The starting design is a 66-residue minibinder that lays two helices against an OsmC-like protein from Actinomycetes.

Target sequence: MIDSSAVAEISRVSVQAAPGRTKLVTVPLDGQVPMGMHGGVAEHYKVPLDTIEPHATTLDYLVGAAAGCLTGTLSGMLAPLGQPTTGGALTSDAEGTIVKDGGVLRIAAIHVRYRLRLAEGVDRAEVERAHDRHTRHCPIAKTIGGCVEITTALETV

Starting binder: STEDERLIEYIRSLYDRAIAQLRKLRRKLARLRASGEDNQAEIAAVLELMRETAAFKIYAYNYLYN

The predicted pose of the binder on its target:
């Protein structure tokens, strides 16, 4: 049971089914995105790819949301150190490992690889400390970390 | 717990760093604007870092004290 005084926000989206195993998801401000089938997910559901227009899956979007949240959290913790993160200074690539679990696909793990262009005068040890601690301050990592293994690595260039 | 205490202490240290960083960035911004040079790209970068640092400062305050 959720105490109403603890509510910080309500997120609202809507979804409509479309042809080709596609769902059109309307999100705030940015409008409609298709979520559908491709790759091994399409194979799992026995969907011939030549019969549909392929789209990123809901699993792809979950991996992307987690990576975006982790990257934003790290960016926020690097700012007090004087380390820029926009303009290509911080980039990330993420992989989600999708497994079959009793006939249902699920994301078992997400790994995020960061690349950071370390700015002159910024202490590498402080950057590493922020990296070591940032996952615990990520809203999505807090939300799914009990059932998805989340790991990150940082390369400074 | 001890882990919670270490996380709080770390965020406290970053909160203090954010205050110091904003002072540094404000001084840098004032110098860039006073120079008479065409440095709009550097001004934009400083403003962006100020914005990110200020957002973190607010987050850290709420984490520590609310």
């Amino acid at each position: 049971m959720i105490d109403s005084s603890a509510v910080a926000e309500i997120s609202r989206v809507s979804v409509q089914a479309a042809p080709g195993r596609t769902k059109l998801v309307t999100v705030p401000l940015d409008g409609q995105v298709p979520m559908g089938m491709h790759g091994g997910v399409a194979e799992h559901y026995k969907v011939p790819l030549d019969t549909i227009e392929p789209h990123a899956t809901t699993l792809d979007y979950l991996v992307g949301a987690a990576a975006g949240c982790l990257t934003g959290t790290l960016s926020g913790m690097l700012a007090p150190l004087g380390q820029p993160t926009t303009g290509g200074a911080l980039t990330s690539d993420a992989e989600g490992t999708i497994v079959k679990d009793g006939g249902v696909l699920r994301i078992a793990a997400i790994h995020v690889r960061y690349r950071l262009r370390l700015a002159e005068g910024v202490d590498r040890a402080e950057v590493e400390r922020a990296h070591d601690r940032h996952t615990r301050h990520c809203p999505i990592a807090k939300t799914i970390g009990g059932c998805v293994e989340i790991t990150t690595a940082l390369e400074t260039v | 717990s001890t882990e919670d205490e270490r996380l709080i202490e770390y965020i406290r240290s970053l909160y203090d760093r954010a205050i110091a960083q904003l002072r540094k960035l404000r001084r840098k911004l004032a110098r860039l604007r006073a120079s008479g040079e065409d440095n709009q790209a550097e001004i934009a970068a400083v403003l962006e870092l100020m914005r990110e640092t200020a957002a973190f400062k607010i987050y850290a305050y709420n984490y520590l004290y609310n």

All structures and outcomes here come from prediction rather than measurement.

The site has two parts. One is a largely nonpolar helix end and loop, target Ser75 to Thr86, where binder Leu14, Gln21, Leu49, Thr53 and Phe56 gather around target Met77, Ala79 and Pro80. The other is a charged helix, target Glu126 to His137. There binder Glu3 pairs with target Arg136 and binder Arg17 with target Glu126, while binder Tyr10 lies between the pairs. Each mutant is built on the best design so far, the parent, and compared with it.

Carrying E52Q and T53V, both in helix 2, the modelled complex appears more stable than the starting one. Binder Thr53 hydrogen-bonds to the backbone of target Ala79, whereas Val53 rests against Ala79 and Pro80. Binder position 52 only grazes the target with either residue. In helix 1, Ala18 loses touch with target Pro80, but Leu14 reaches that proline and Gln21 gains a hydrogen bond to its backbone. A methyl in place of a hydroxyl plausibly suits this nonpolar patch, though the two edits cannot be judged separately. Both carry forward.

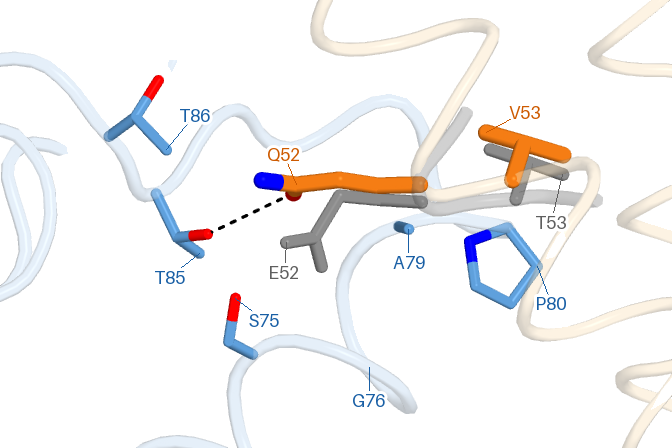
E52Q and T53V near target Ala79, Pro80 and Thr85, with old side chains in gray, new ones in orange and target residues in blue. In every panel, a dashed line is a polar contact in that particular model; the discussion ignores those that don't recur across predictions.

With Q21M in helix 1, the binder is predicted to perform like the parent. Methionine gives up the hydrogen bond to the backbone of target Pro80 but still lies against Pro80 and Gly82. The bond seems dispensable when a side chain of similar reach preserves the packing. Gln21 stays.

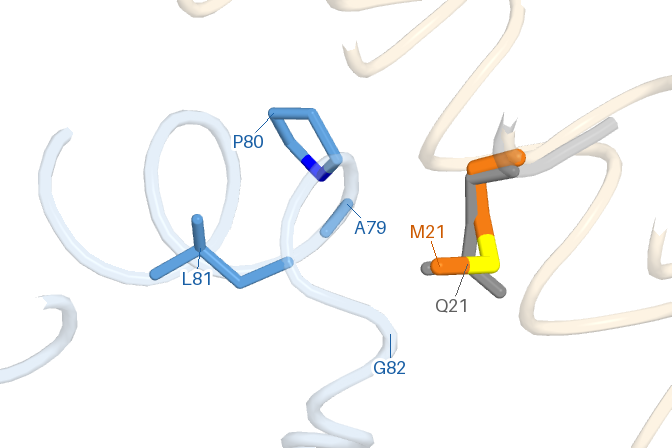
Q21M beside target Pro80 and Gly82.

Scoring of S13Y against the target places it above the parent in predicted binding. Ser13, in binder helix 1, has no lasting contact with the target; Tyr13 leans on target Glu126 and hydrogen-bonds to it. Binder Leu14 also picks up target Leu81. The likely advantage is reach, since the ring carries a hydroxyl across a gap that serine cannot span. This mutant becomes the parent.

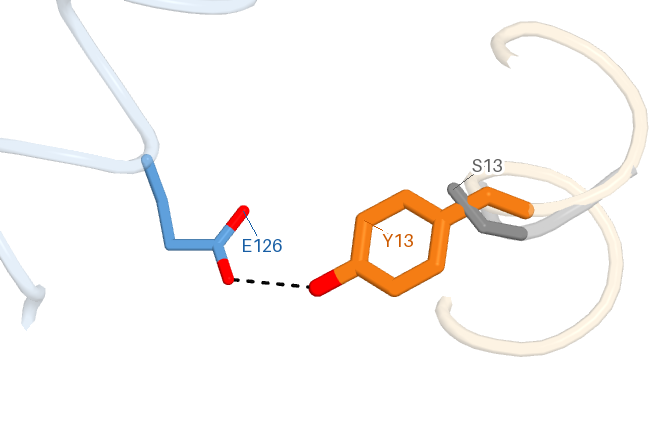
S13Y beside target Glu126.

Carrying L7I in helix 1 and Y63F in helix 2, the complex is computed to be about as stable as the parent. Binder Leu7 touches target Arg136 and His137, and Ile7 keeps only the histidine. The ring at binder position 63 meets target His137 with or without its hydroxyl, which suggests that the ring supplies the contact. Neither edit is kept.

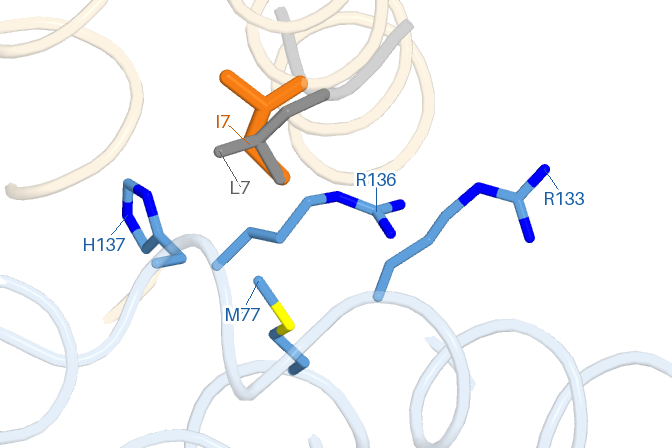
L7I near target Arg133, Arg136 and His137.

With Q21V, the binder is expected to underperform the parent. Val21 still touches target Gly82 but loses both the hydrogen bond and the packing at target Pro80. Methionine also lacks the bond and holds level, so the cost probably comes from a short, branched side chain falling away from the proline. The parent keeps Gln21.

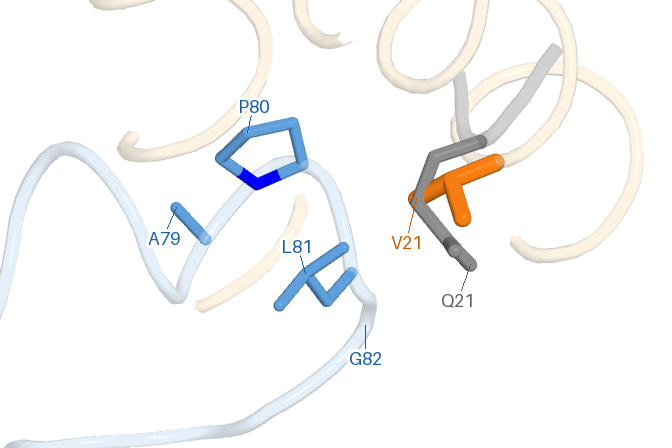
Q21V beside target Pro80 and Gly82.

The prediction for Y10V, in helix 1, places it below the parent. Binder Tyr10 stretches along target Arg129, Ala130 and Arg133 and hydrogen-bonds to the Ala130 backbone. Val10 reaches only Arg133, and binder Tyr59 stops packing against target His137. Valine seems too small to cover this stretch of helix, and the edit is dropped.

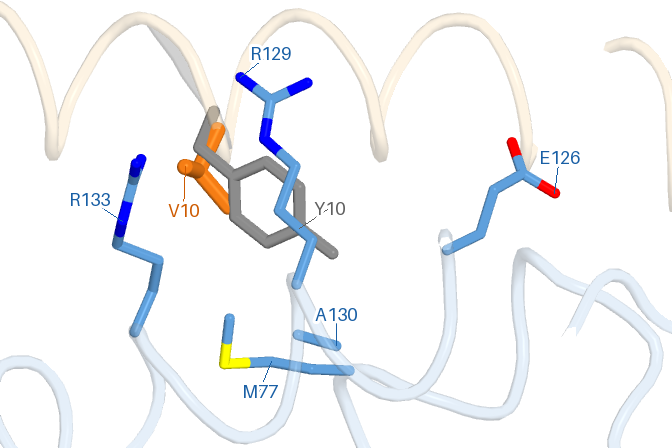
Y10V facing target Arg129, Ala130 and Arg133.

Carrying L49V in helix 2, the modelled complex appears far less stable than the parent. Binder Leu49 sits against target Ala79, Gly82 and Pro84, where the helix turns into the loop. Valine, one carbon shorter, holds none of them. The losses spread, with binder Gln21 letting go of target Pro80 and binder Leu7 of target His137. Leucine's length may therefore help seat the whole binder, and Leu49 stays.

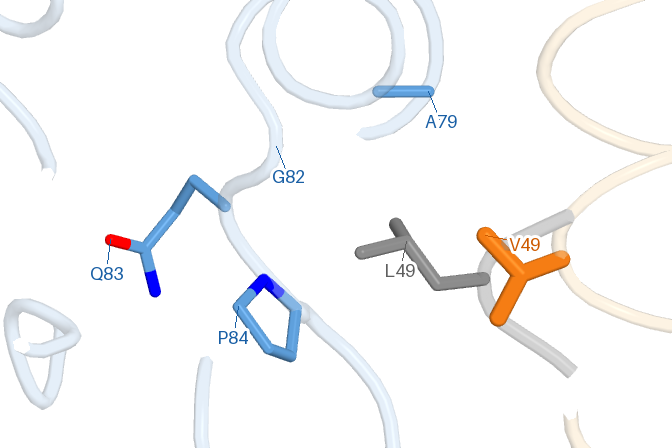
L49V near target Ala79, Gly82 and Pro84.

With L14W in helix 1, the binder is predicted to underperform the parent by a wide margin. Binder Leu14 fits among target Met77, Pro80 and Leu81. The mutant cannot be placed reliably on the target, so its contacts are unknown. A reasonable inference is that the indole is too bulky for this central spot, even though it is hydrophobic. The parent is unchanged.

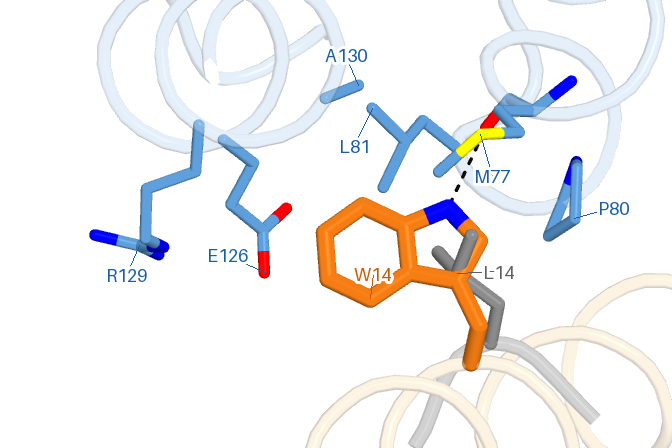
L14W with target Met77, Pro80 and Leu81.

Scoring of L7D puts its predicted binding above the parent's. Like leucine, binder Asp7 lies against target Arg136 and His137, and it adds salt bridges to Arg133 and Arg136. Binder Glu3 also gains a salt bridge and a backbone hydrogen bond with target Arg133, while binder Tyr59 parts from target His137. Placing a carboxylate between two arginines apparently outweighs that loss. Asp7 carries forward.

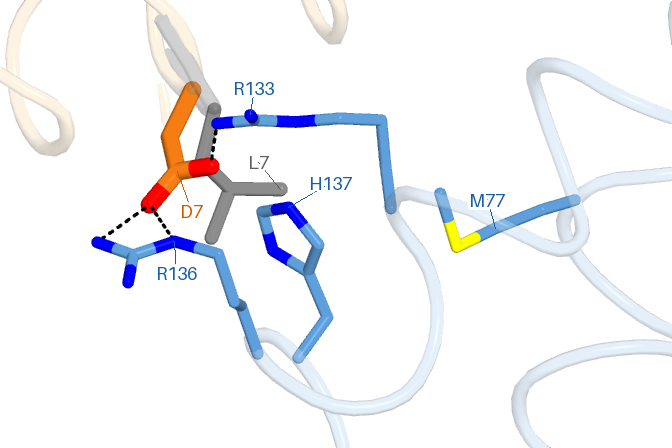
L7D near target Arg133, Arg136 and His137.

Carrying Y10I, the complex appears as stable as the parent in the prediction. Binder Ile10 keeps target Arg129 and Arg133 but gives up Met77 and Ala130, hydrogen bond included, and binder Ala18 regains target Pro80. Isoleucine reaches Arg129 where valine does not, so coverage may matter more here than a ring or hydroxyl. The two mutants have different parents, however, which clouds the comparison. Tyr10 stays.

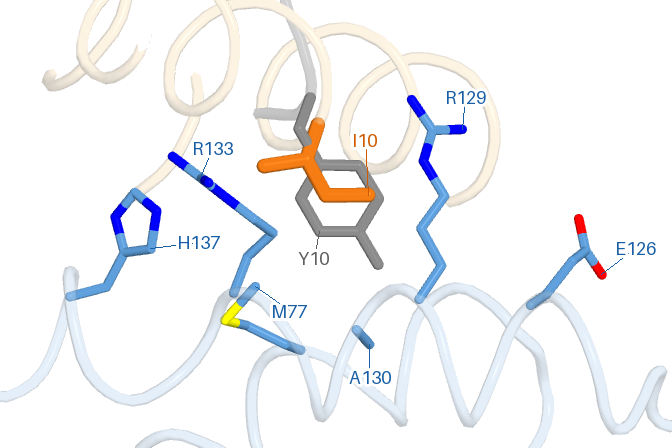
Y10I facing target Met77, Arg129, Ala130 and Arg133.

With A18V in helix 1, the modelled binder underperforms the parent. Either residue only skims target Pro80, and the changes fall elsewhere. Binder Leu14 loses target Met77, and binder Arg17 comes off target Pro80 and Leu81. New contacts from binder Tyr13, Leu49 and Tyr59 evidently do not compensate. The extra bulk may nudge helix 1 off the nonpolar patch, and Ala18 is retained.

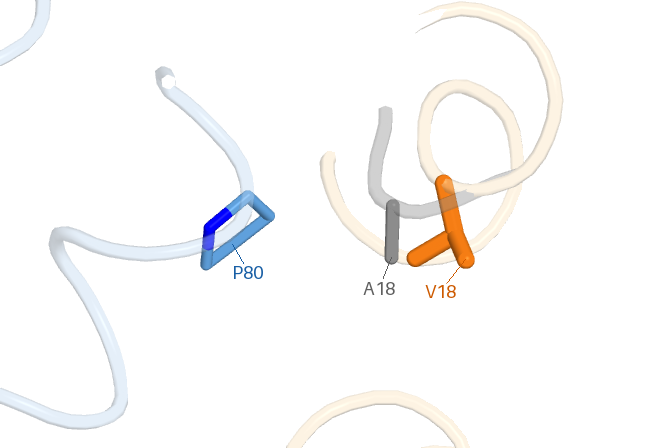
A18V beside target Pro80.

The prediction for V53F places it far below the parent. Binder Phe53 touches the same target residues as valine, Ala79 and Pro80. Yet binder Gln21 loses its hold on Pro80 and binder Glu3 slips off target Arg136, although binder Tyr59 recovers its hydrogen bond to target His137. The large ring probably acts as a wedge, keeping its own contacts while displacing others. Val53 stays.

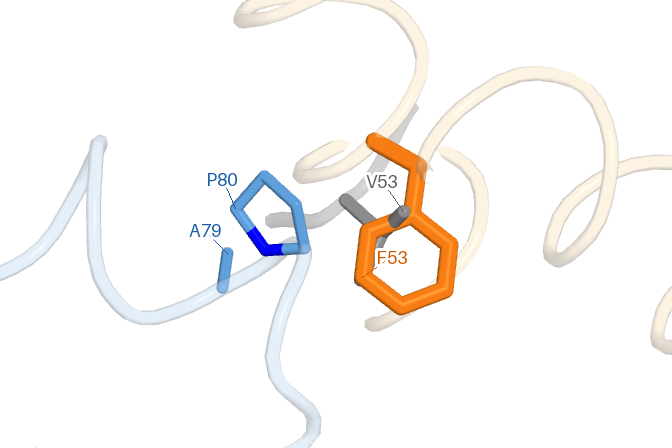
V53F against target Ala79 and Pro80.

Carrying D7Y and R17Y, both in helix 1, the complex is computed to be much less stable than the parent. Both tyrosines find surface to lie on, binder Tyr7 at target Arg133 and Arg136, and binder Tyr17 at target Pro80 and Leu81. Gone are the salt bridges from position 7 to both arginines and from position 17 to target Glu126, along with binder Glu3's links to Arg133. Lost charge pairing is the likely cause, though each edit's share is unknown. Neither is kept.

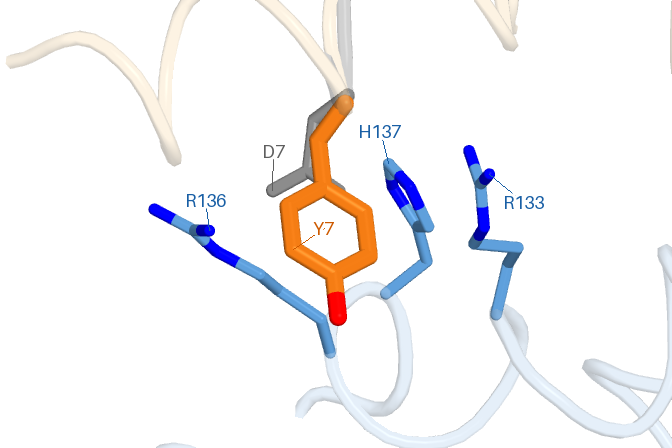
D7Y near target Arg133, Arg136 and His137.

With D7Q, the binder is expected to underperform the parent. Binder Gln7 touches target Arg136 and hydrogen-bonds to His137, but a neutral amide cannot replace the salt bridges. Binder Glu3 switches its pairing from target Arg133 to Arg136. This single edit suggests that position 7 benefits from negative charge in particular, beyond polarity alone. The parent keeps Asp7.

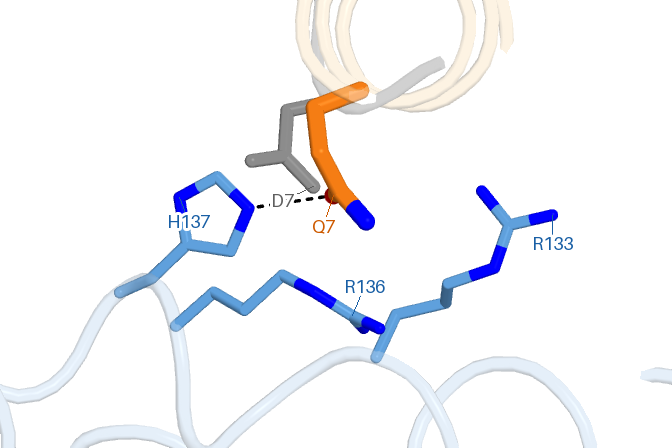
D7Q near target Arg133, Arg136 and His137.

Scoring of R6E, in helix 1, leaves predicted binding level with the parent's. An acid might seem well suited to the neighborhood of target Arg133, but binder position 6 hardly reaches it with either charge. Nearby contacts reshuffle: binder Glu3 moves its salt bridge to target Arg136, and binder Asp7 trades packing for a hydrogen bond at target His137. Charge seems to count where it can pair directly. Arg6 stays.

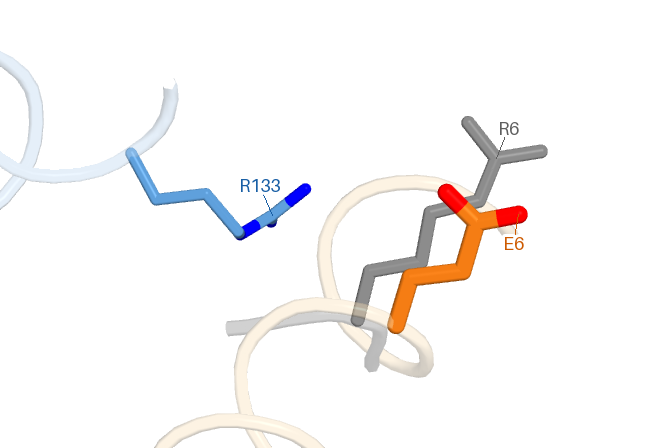
R6E beside target Arg133.

Carrying F56D and Y63F in helix 2, the complex is predicted to be far less stable than the parent. Binder Phe56 covers target Gly76, Met77 and Pro80, and binder Tyr63 meets target His137. No trustworthy arrangement emerges for the mutant. Since Y63F is tolerated alongside L7I, suspicion falls on F56D, which would put a charge where a ring covers nonpolar surface, but that edit is not tested alone. Both are dropped.

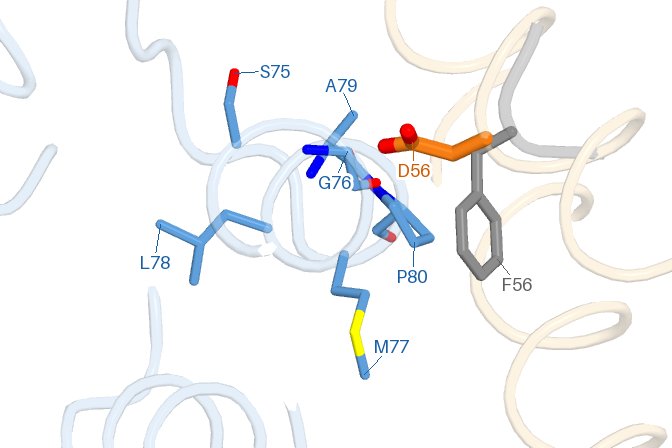
F56D laid onto the parent's pose, near target Gly76, Met77 and Pro80.

With R6W and Y10E, the modelled binder falls far short of the parent. Binder Trp6 gains packing and a backbone hydrogen bond at target Arg133. Binder Glu10 forms a salt bridge with target Arg129 but leaves Met77 and Ala130. Meanwhile binder Glu3 and Asp7 both lose their salt bridges to target Arg133. The new contacts seem to displace more valuable ones, and either edit could be responsible. The parent stands.

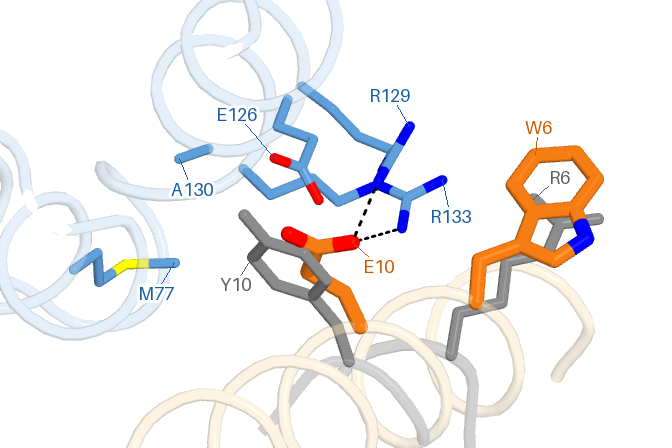
R6W and Y10E near target Met77, Arg129, Ala130 and Arg133.

The best design of the series carries L7D, S13Y, E52Q and T53V. Its predicted binding is far better than that of the start, and its interface is modelled with confidence.

Final binder: STEDERDIEYIRYLYDRAIAQLRKLRRKLARLRASGEDNQAEIAAVLELMRQVAAFKIYAYNYLYN

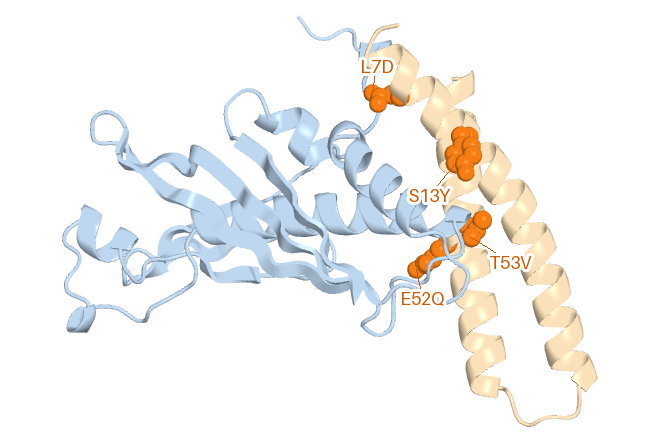
The whole final complex, with the target in pale blue, the binder in pale orange and side chains that differ from the start as orange spheres.

Around target Met77, Ala79 and Pro80, the predictions favor nonpolar binder side chains of closely matched size: Leu14, Leu49, Val53 and probably Phe56. Binder position 18 does better small, and position 21 needs the reach of glutamine or methionine. Along the charged target helix, they favor binder Asp7, supported by Glu3 and Asp4, opposite target Arg133 and Arg136, with binder Tyr13 and Arg17 meeting target Glu126. Between these groups, binder position 10 accepts tyrosine or isoleucine, while positions 6 and 63 show some latitude.

On the binder, the predictions argue against added bulk at 14, 18 or 53, shortening to valine at 10, 21 or 49, and removing the negative charge at 7. Less certainly, because the evidence comes from paired edits, they also argue against an acid at 10 or 56 and the loss of Arg17.